Shaping a nanobody against a glutaredoxin domain

The target was a glutaredoxin domain-containing protein: MNKTPIVFSMEGCPHCDNLKKQLKERKIDFIEKDVDKKENEVLYESFSKKVDSTYLPAVLIGKKAFIAEKSYKTIDQAVDIIESYLQELSHRENR

The starting binder was a nanobody: EVQLVESGGGVVQPGGSLRLSCVASRIIDSIDDMAWYRQTPGNQRDWLATIVDPDNRQYADSVKGRFTVSRDNAKNTVYLQMNSLRPEDTALYYCRDTRRPYWGQGTLVTVSS

A model of the two together, with the target as the first chain:
């Protein structure tokens, strides 16, 4: 199971920058997917259709999505719930 | 769903000014975080400025001090005031909601004597 967070972002997005900064501060590795790059178009289009949202930043961990206004209201909250979810996944695997 | 329409482009002499507008094409609750970009033929779109309500305004170094982003929430409109225009500012200009990666048709600015 791939547990590495995928962060969908774009240039000129202060909320995207804040999320990435806070993840780095907590030592959480992630893969950034810039939605304006052609190699990410198919993946992002499929993701956004499945979750019925184009809001950025968005985070995908396995099959679980974390999206503004659906999963969180602030970036501080987003990072907290992402960290808690990653810890939960780690505990399930060690049982 | 928000659709944004850019306008206000035109031909202006070097040193001149233009104000671009970015207007929602339908009535919506609000325009949240908005950004301006520009593109010359054969190049990627360059980010210029972002406005995040209420007071966060960020600018690319190439336009800092010359361009100002602002908004009028009553009109669902974001503006880009461009002063001290130079020939290298000639481009197709786009606005975009920073939370929704969609592009409009843009508005053309030509800075030429």
């Amino acid at each position: 199971m791939n547990k590495t967070p995928i962060v969908f972002s774009m240039e000129g997005c202060p909320h995207c920058d804040n999320l990435k900064k806070q993840l780095k501060e907590r030592k959480i590795d992630f893969i950034e997917k810039d939605v304006d790059k052609k190699e990410n178009e198919v993946l992002y289009e499929s993701f956004s259709k499945k979750v019925d949202s184009t809001y950025l930043p968005a985070v995908l961990i396995g099959k679980k999505a974390f999206i503004a206004e659906k999963s969180y209201k602030t970036i501080d909250q987003a990072v907290d719930i992402i960290e808690s979810y990653l810890q939960e996944l780690s505990h399930r695997e060690n049982r | 769903e928000v659709q944004l329409v850019e306008s206000g482009g035109g031909v202006v002499q070097p040193g001149g000014s233009l104000r671009l507008s970015c207007v929602a094409s339908r009535i919506i609750d609000s325009i949240d975080d908005m950004a301006w970009y520009r593109q010359t033929p054969g190049n990627q779109r360059d980010w210029l400025a972002t406005i995040v309500d209420p007071d966060n305004r960020q600018y690319a170094d190439s336009v800092k001090g010359r361009f100002t982003v602002s908004r009028d929430n009553a009109k669902n409109t974001v503006y880009l005031q461009m002063n001290s225009l130079r020939p290298e500012d000639t481009a197709l200009y786009y606005c975009r909601d920073t939370r929704r990666p969609y592009w409009g048709q843009g508005t053309l600015v030509t800075v030429s004597s």

With residues numbered sequentially along each chain, not by an antibody scheme, the site on the target took in the stretch from Met10 to His15, Val35 to Lys37, Tyr44, Thr54 to Leu56, and Glu69. Much of it was loop. Every structure and outcome here came from a prediction model, not from measurement.

At the start, the binder's Tyr37, Trp47, Thr50 and Val52 lay against the target's Glu11, Gly12 and Pro14, while its Asp33 hydrogen-bonded to His15. The binder's CDR3 loop reached from the target's Met10 and Asp36 across to Tyr44, Thr54, Tyr55 and Leu56.

We began with Arg99→Tyr in CDR3, which the predictions placed about level with the best design so far, the starting nanobody. Arginine had rested on the target's Tyr55, whereas tyrosine packed against and hydrogen-bonded to His15. The backbone hydrogen bond to the target's Leu56 survived. Nearby, the binder's Arg96 gained a hydrogen bond to the Glu11 backbone and its Arg100 lost one to Tyr55. Gains and losses apparently cancelled, and we kept arginine.

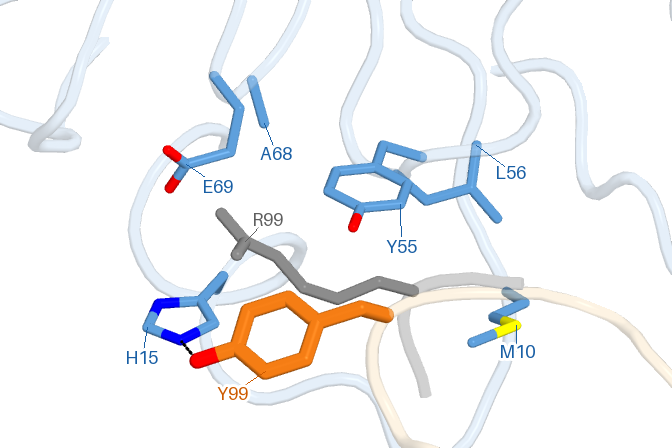
Arg99→Tyr near the target's His15, Tyr55 and Leu56, with the old side chain in gray, the new one in orange and target residues in blue. In every panel, a dashed line is a polar contact in that particular model; the text follows the consensus of the predictions, so the two can differ.

The second round paired Arg99→Gly with Pro101→Val, and with the best design so far as the baseline, predicted affinity fell sharply. The model could not place this binder reliably. Proline had nestled against the target's Val35, Tyr44, Thr54 and Leu56. Adding a flexible glycine while removing a rigid proline may have loosened CDR3, though neither substitution could be blamed individually.

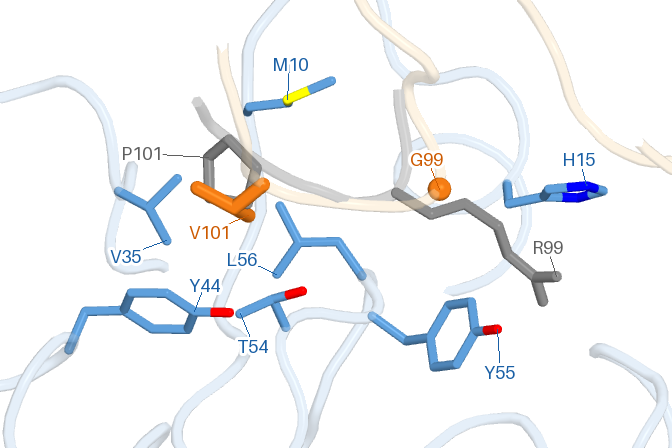
Arg99→Gly and Pro101→Val, with the target's Val35, Tyr44, Thr54, Tyr55 and Leu56.

Once Arg96→Lys and Thr98→Glu were introduced together, the binder was expected to hold the target far more loosely, and no dependable pose emerged. Both original CDR3 residues had packed on the target's Met10, and Arg96 also formed a salt bridge with Asp36. Lysine keeps the charge but lacks arginine's flat, forked tip, while glutamate brings a negative charge toward an already acidic patch. Either could have mattered.

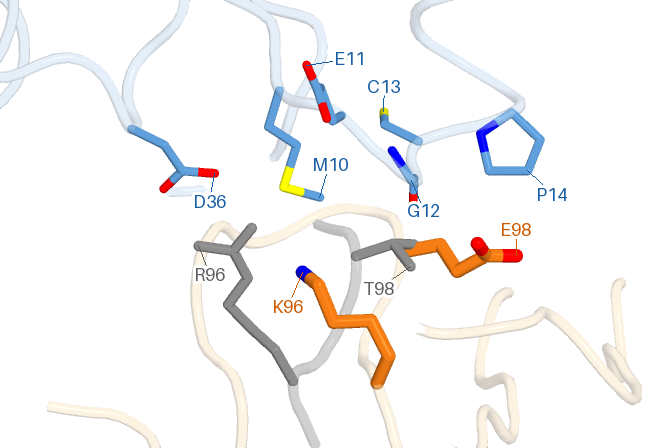
Arg96→Lys and Thr98→Glu beside the target's Met10, Glu11 and Asp36.

Next came Arg96→Phe alone: a probable large impairment in the model, with no trustworthy placement on the target. A phenyl ring might in principle lie against the target's Met10, but it cannot pair with Asp36, which suggested that hydrophobic contact was not enough here.

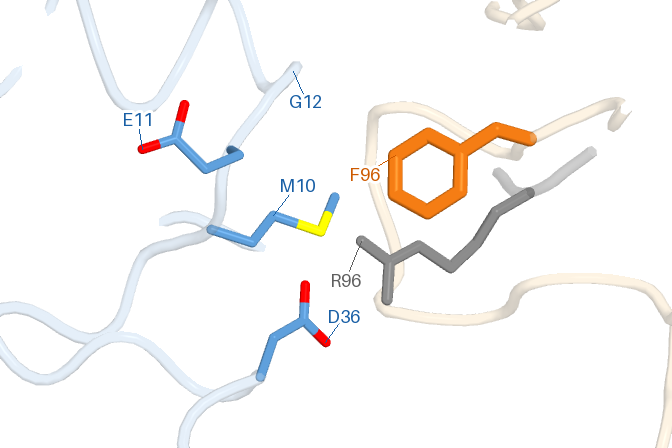
Arg96→Phe with the target's Met10, Glu11, Gly12 and Asp36.

The Thr98→Phe variant, by prediction, probably bound less strongly, and its position on the target was uncertain. Threonine had fitted against the target's Met10. The much larger ring may have lacked room there, and it also gave up a hydroxyl group.

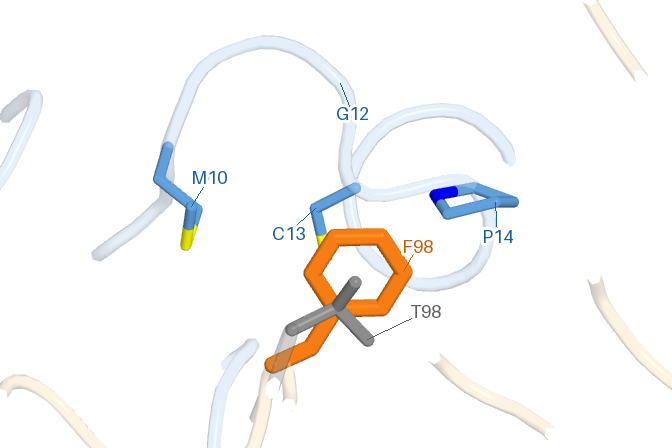
Thr98→Phe near the target's Met10, Gly12, Cys13 and Pro14.

It seemed that Arg99→Thr left computed affinity about where it was. Threonine lost the packing on the target's Tyr55 but preserved the backbone hydrogen bond to Leu56. So arginine's length and charge looked dispensable in this design, though with nothing gained, it stayed.

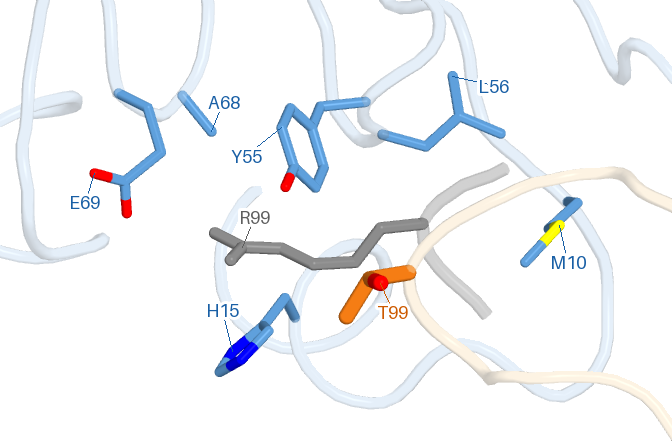
Arg99→Thr with the target's His15, Tyr55, Leu56 and Glu69.

Round seven combined Ala35→Trp in CDR1 with Arg99→Tyr, and the model put the pair far below the best design so far, without a convincing pose. Tyrosine alone had been tolerated, so suspicion fell on tryptophan. The binder's Ala35 had only grazed the target's Gly12, and that slight contact need not have meant there was space for an indole ring.

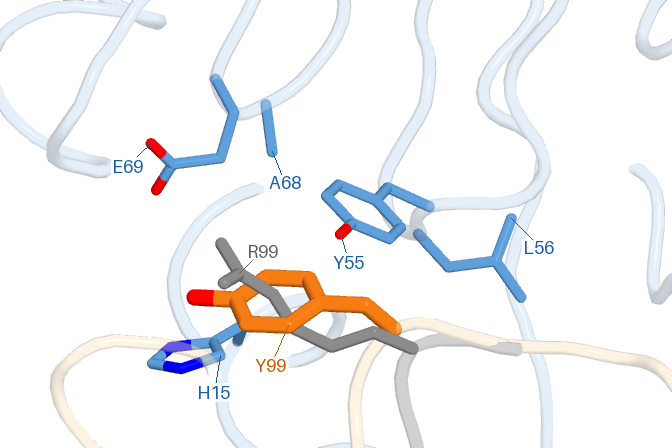
The Arg99→Tyr substitution of this pair, near the target's His15, Tyr55 and Leu56.

Measured against the best design so far in the computation, Asp97→Asn kept affinity near baseline. Both side chains at this CDR3 position merely brushed the target's Met10. The negative charge seemed to contribute little, and the substitution was not carried forward.

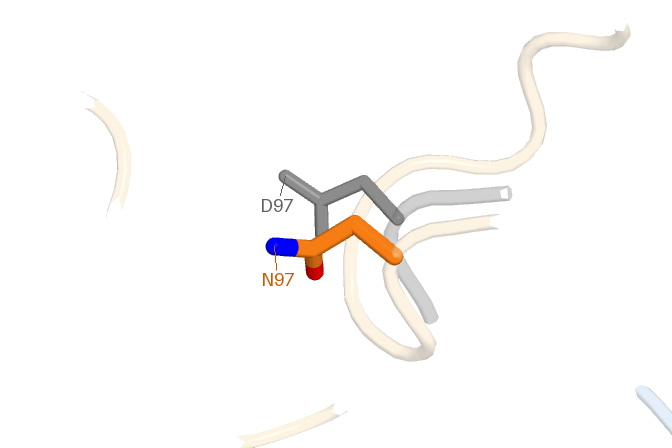
Asp97→Asn, with no target residue close enough to be drawn.

With Arg96→Gln in place, the binder was predicted to bind much more loosely and had no settled pose. Glutamine can donate hydrogen bonds, but it is shorter than arginine and uncharged. Together with the phenylalanine result, this pointed to the salt bridge with the target's Asp36, backed by packing on Met10, as an anchor.

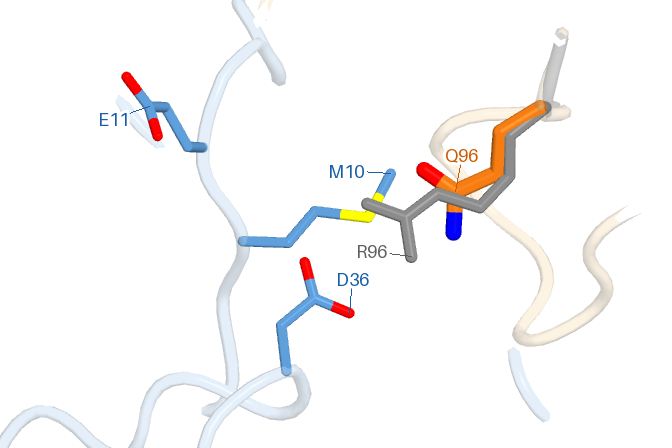
Arg96→Gln laid onto the earlier design's pose, beside the target's Met10, Glu11 and Asp36.

We then came to Arg99→Leu: a probable impairment, according to the model, which found no reliable arrangement for the complex. Arginine had met the target's Tyr55 and Leu56. It and its tolerated replacements, tyrosine and threonine, all carry a polar group, so a purely hydrocarbon side chain may have suited this spot poorly.

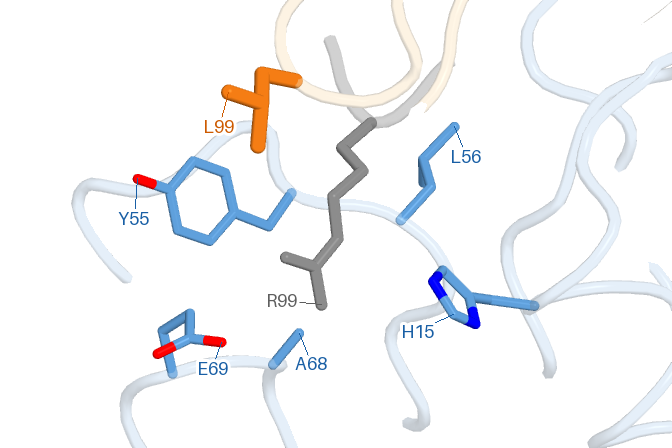
Arg99→Leu near the target's His15, Tyr55, Leu56 and Glu69.

The Arg99→Ile variant probably bound less strongly too, as modelled, and its pose was just as doubtful. Branching near the backbone was an unlikely cause, since threonine shares that shape and had kept the bond to the target's Leu56. Missing polarity was again the simpler inference.

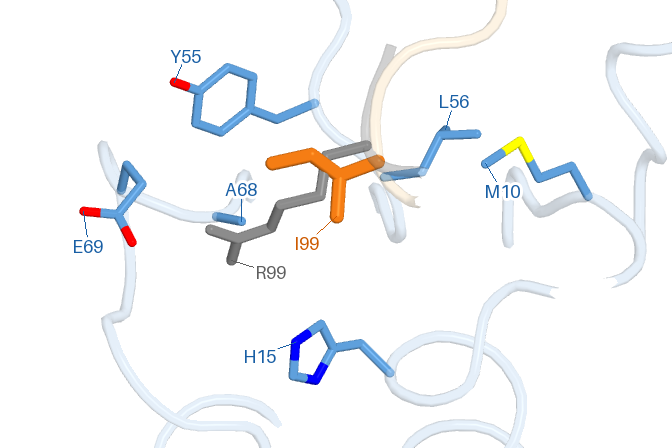
Arg99→Ile among the target's Met10, His15, Tyr55, Leu56 and Glu69.

In CDR1, Asp33→Tyr appeared to leave predicted affinity much as it was. Aspartate's hydrogen bond to the target's His15 gave way to packing against that same residue. Histidine can accommodate either kind of partner, and the exchange seemed an even one. The starting nanobody remained the best design so far.

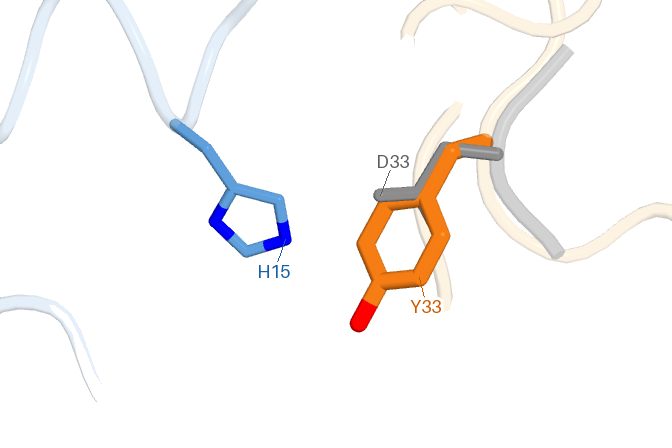
Asp33→Tyr beside the target's His15.

Back in CDR3, Arg100→Thr was placed above the best design so far by the predictions, and was carried forward. Arginine had both packed on and hydrogen-bonded to the target's Tyr55, while threonine kept only the packing. The contacts therefore did not explain the gain. One possibility is that a short side chain has less freedom to lose on binding.

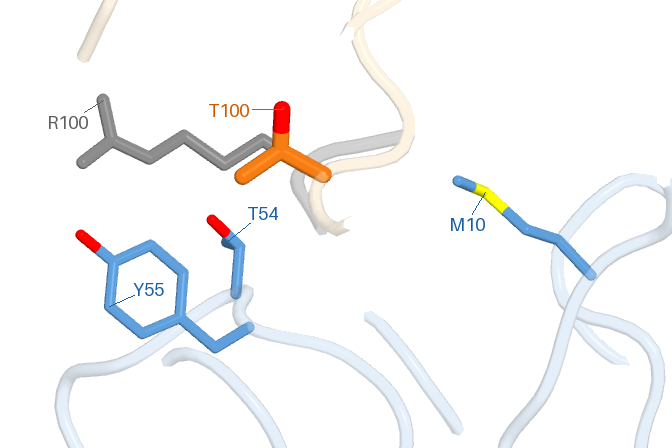
Arg100→Thr with the target's Met10, Thr54 and Tyr55.

With that design as the baseline, Asp33→Pro raised predicted affinity, and it too was kept. In this background aspartate had no consistent contact, whereas proline packed on the target's Pro14 and His15. The binder's Thr98 also shifted its packing from Pro14 to Cys13. Tyrosine had reached only His15, so proline's compact ring may have matched this surface more closely, perhaps stiffening CDR1 as well.

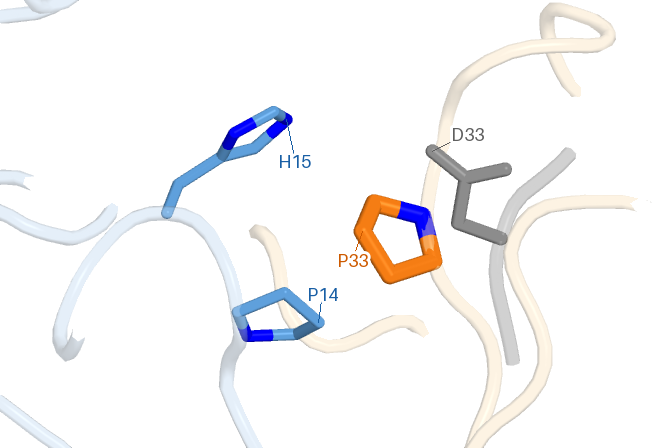
Asp33→Pro next to the target's Pro14 and His15.

Once Thr98→Leu was added, the modelled binder held the target far more loosely and could not be positioned with confidence. Threonine had been sitting against the target's Cys13. Like phenylalanine earlier, leucine is bulkier and has no hydroxyl, which suggested a confined space better suited to a small, partly polar residue.

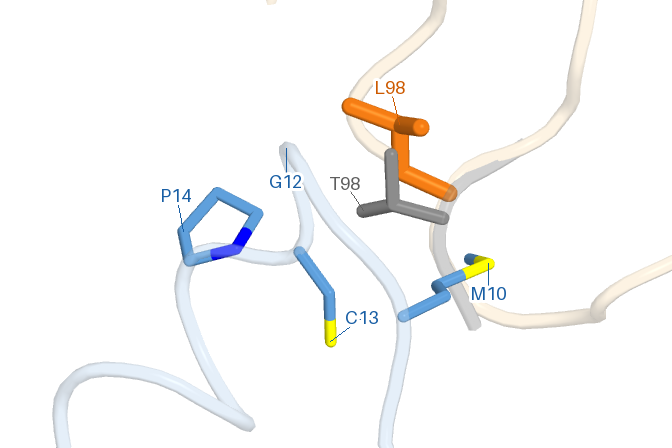
Thr98→Leu with the target's Met10, Gly12, Cys13 and Pro14.

Round sixteen joined Thr98→Asn to Arg99→Leu: probably a large impairment, the predictions said, with no credible pose. The pair removed the threonine on the target's Cys13 and an arginine that by now formed a salt bridge with Glu69, besides its contacts with Tyr55 and Leu56. Leucine had already fared poorly alone in the starting design, so asparagine's share could not be separated out.

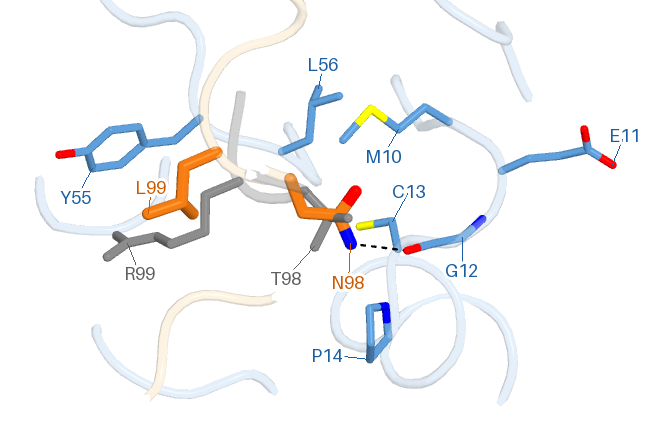
Thr98→Asn and Arg99→Leu near the target's Met10, Cys13, Tyr55 and Leu56.

The Val52→Thr variant, in CDR2, was predicted to bind about as strongly as the best design so far. Valine had packed on the target's Pro14, and threonine, similar in shape but more polar, made only glancing contact. That packing seemed a modest contribution, and valine was retained.

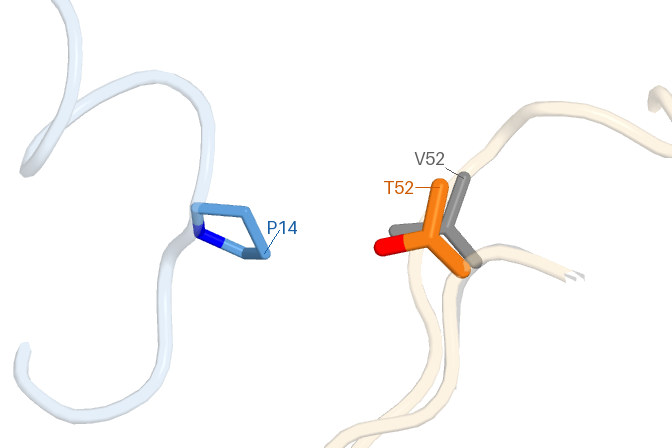
Val52→Thr beside the target's Pro14.

It seemed that Pro101→Ile with Tyr102→Phe, both in CDR3, left computed affinity higher, and the pair was adopted. Isoleucine packed on the target's Tyr44, Thr54 and Leu56, as proline had. Phenylalanine settled against Thr54, where tyrosine in this background had made no lasting contact. The binder's Thr100 also traded its packing on Tyr55 for a hydrogen bond to Thr54. The loop may have seated better on this largely hydrophobic patch, but the credit belonged to the two substitutions jointly.

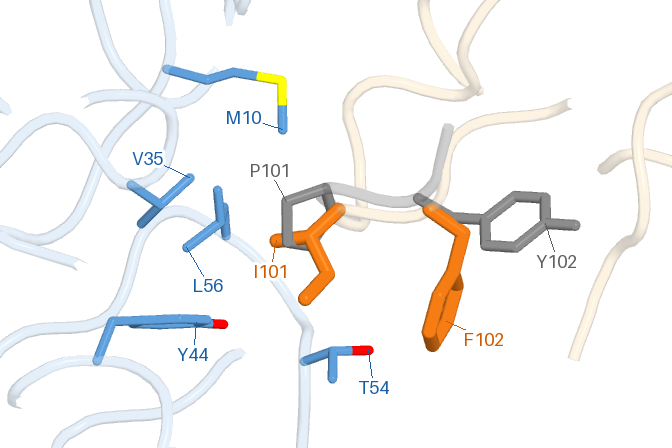
Pro101→Ile and Tyr102→Phe with the target's Val35, Tyr44, Thr54 and Leu56.

That made the best design overall the one carrying Asp33→Pro, Arg100→Thr, Pro101→Ile and Tyr102→Phe: EVQLVESGGGVVQPGGSLRLSCVASRIIDSIDPMAWYRQTPGNQRDWLATIVDPDNRQYADSVKGRFTVSRDNAKNTVYLQMNSLRPEDTALYYCRDTRTIFWGQGTLVTVSS

Its predicted binding was far better than the starting nanobody's, although the modelled interface was only moderately certain.

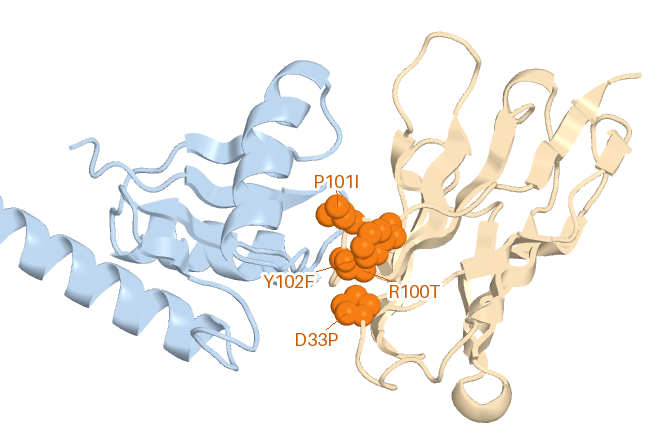
The whole final complex, with the target in pale blue, the binder in pale orange and the side chains that differ from the start as orange spheres.

So what did this target want? The predictions favored arginine at binder position 96, paired with the target's Asp36 and lying on Met10, and a small threonine at 98 against Met10 and Cys13. At 99 they favored a side chain with a polar group, along with the backbone bond to the target's Leu56; arginine could also reach Glu69. Threonine at 100 hydrogen-bonded to the target's Thr54, while isoleucine and phenylalanine at 101 and 102, tested only together, covered the patch formed by Tyr44, Thr54 and Leu56.

Outside CDR3, the predictions favored proline at binder position 33, against the target's Pro14 and His15. The binder's Tyr37, Trp47 and Thr50 met the target's Glu11, Gly12 and Pro14 but were never varied, and positions 52 and 97 each tolerated a conservative change. The things to avoid, on these predictions, were losing Arg96, putting larger hydrophobic residues at 98 or leucine or isoleucine at 99, and probably adding bulk at binder position 35.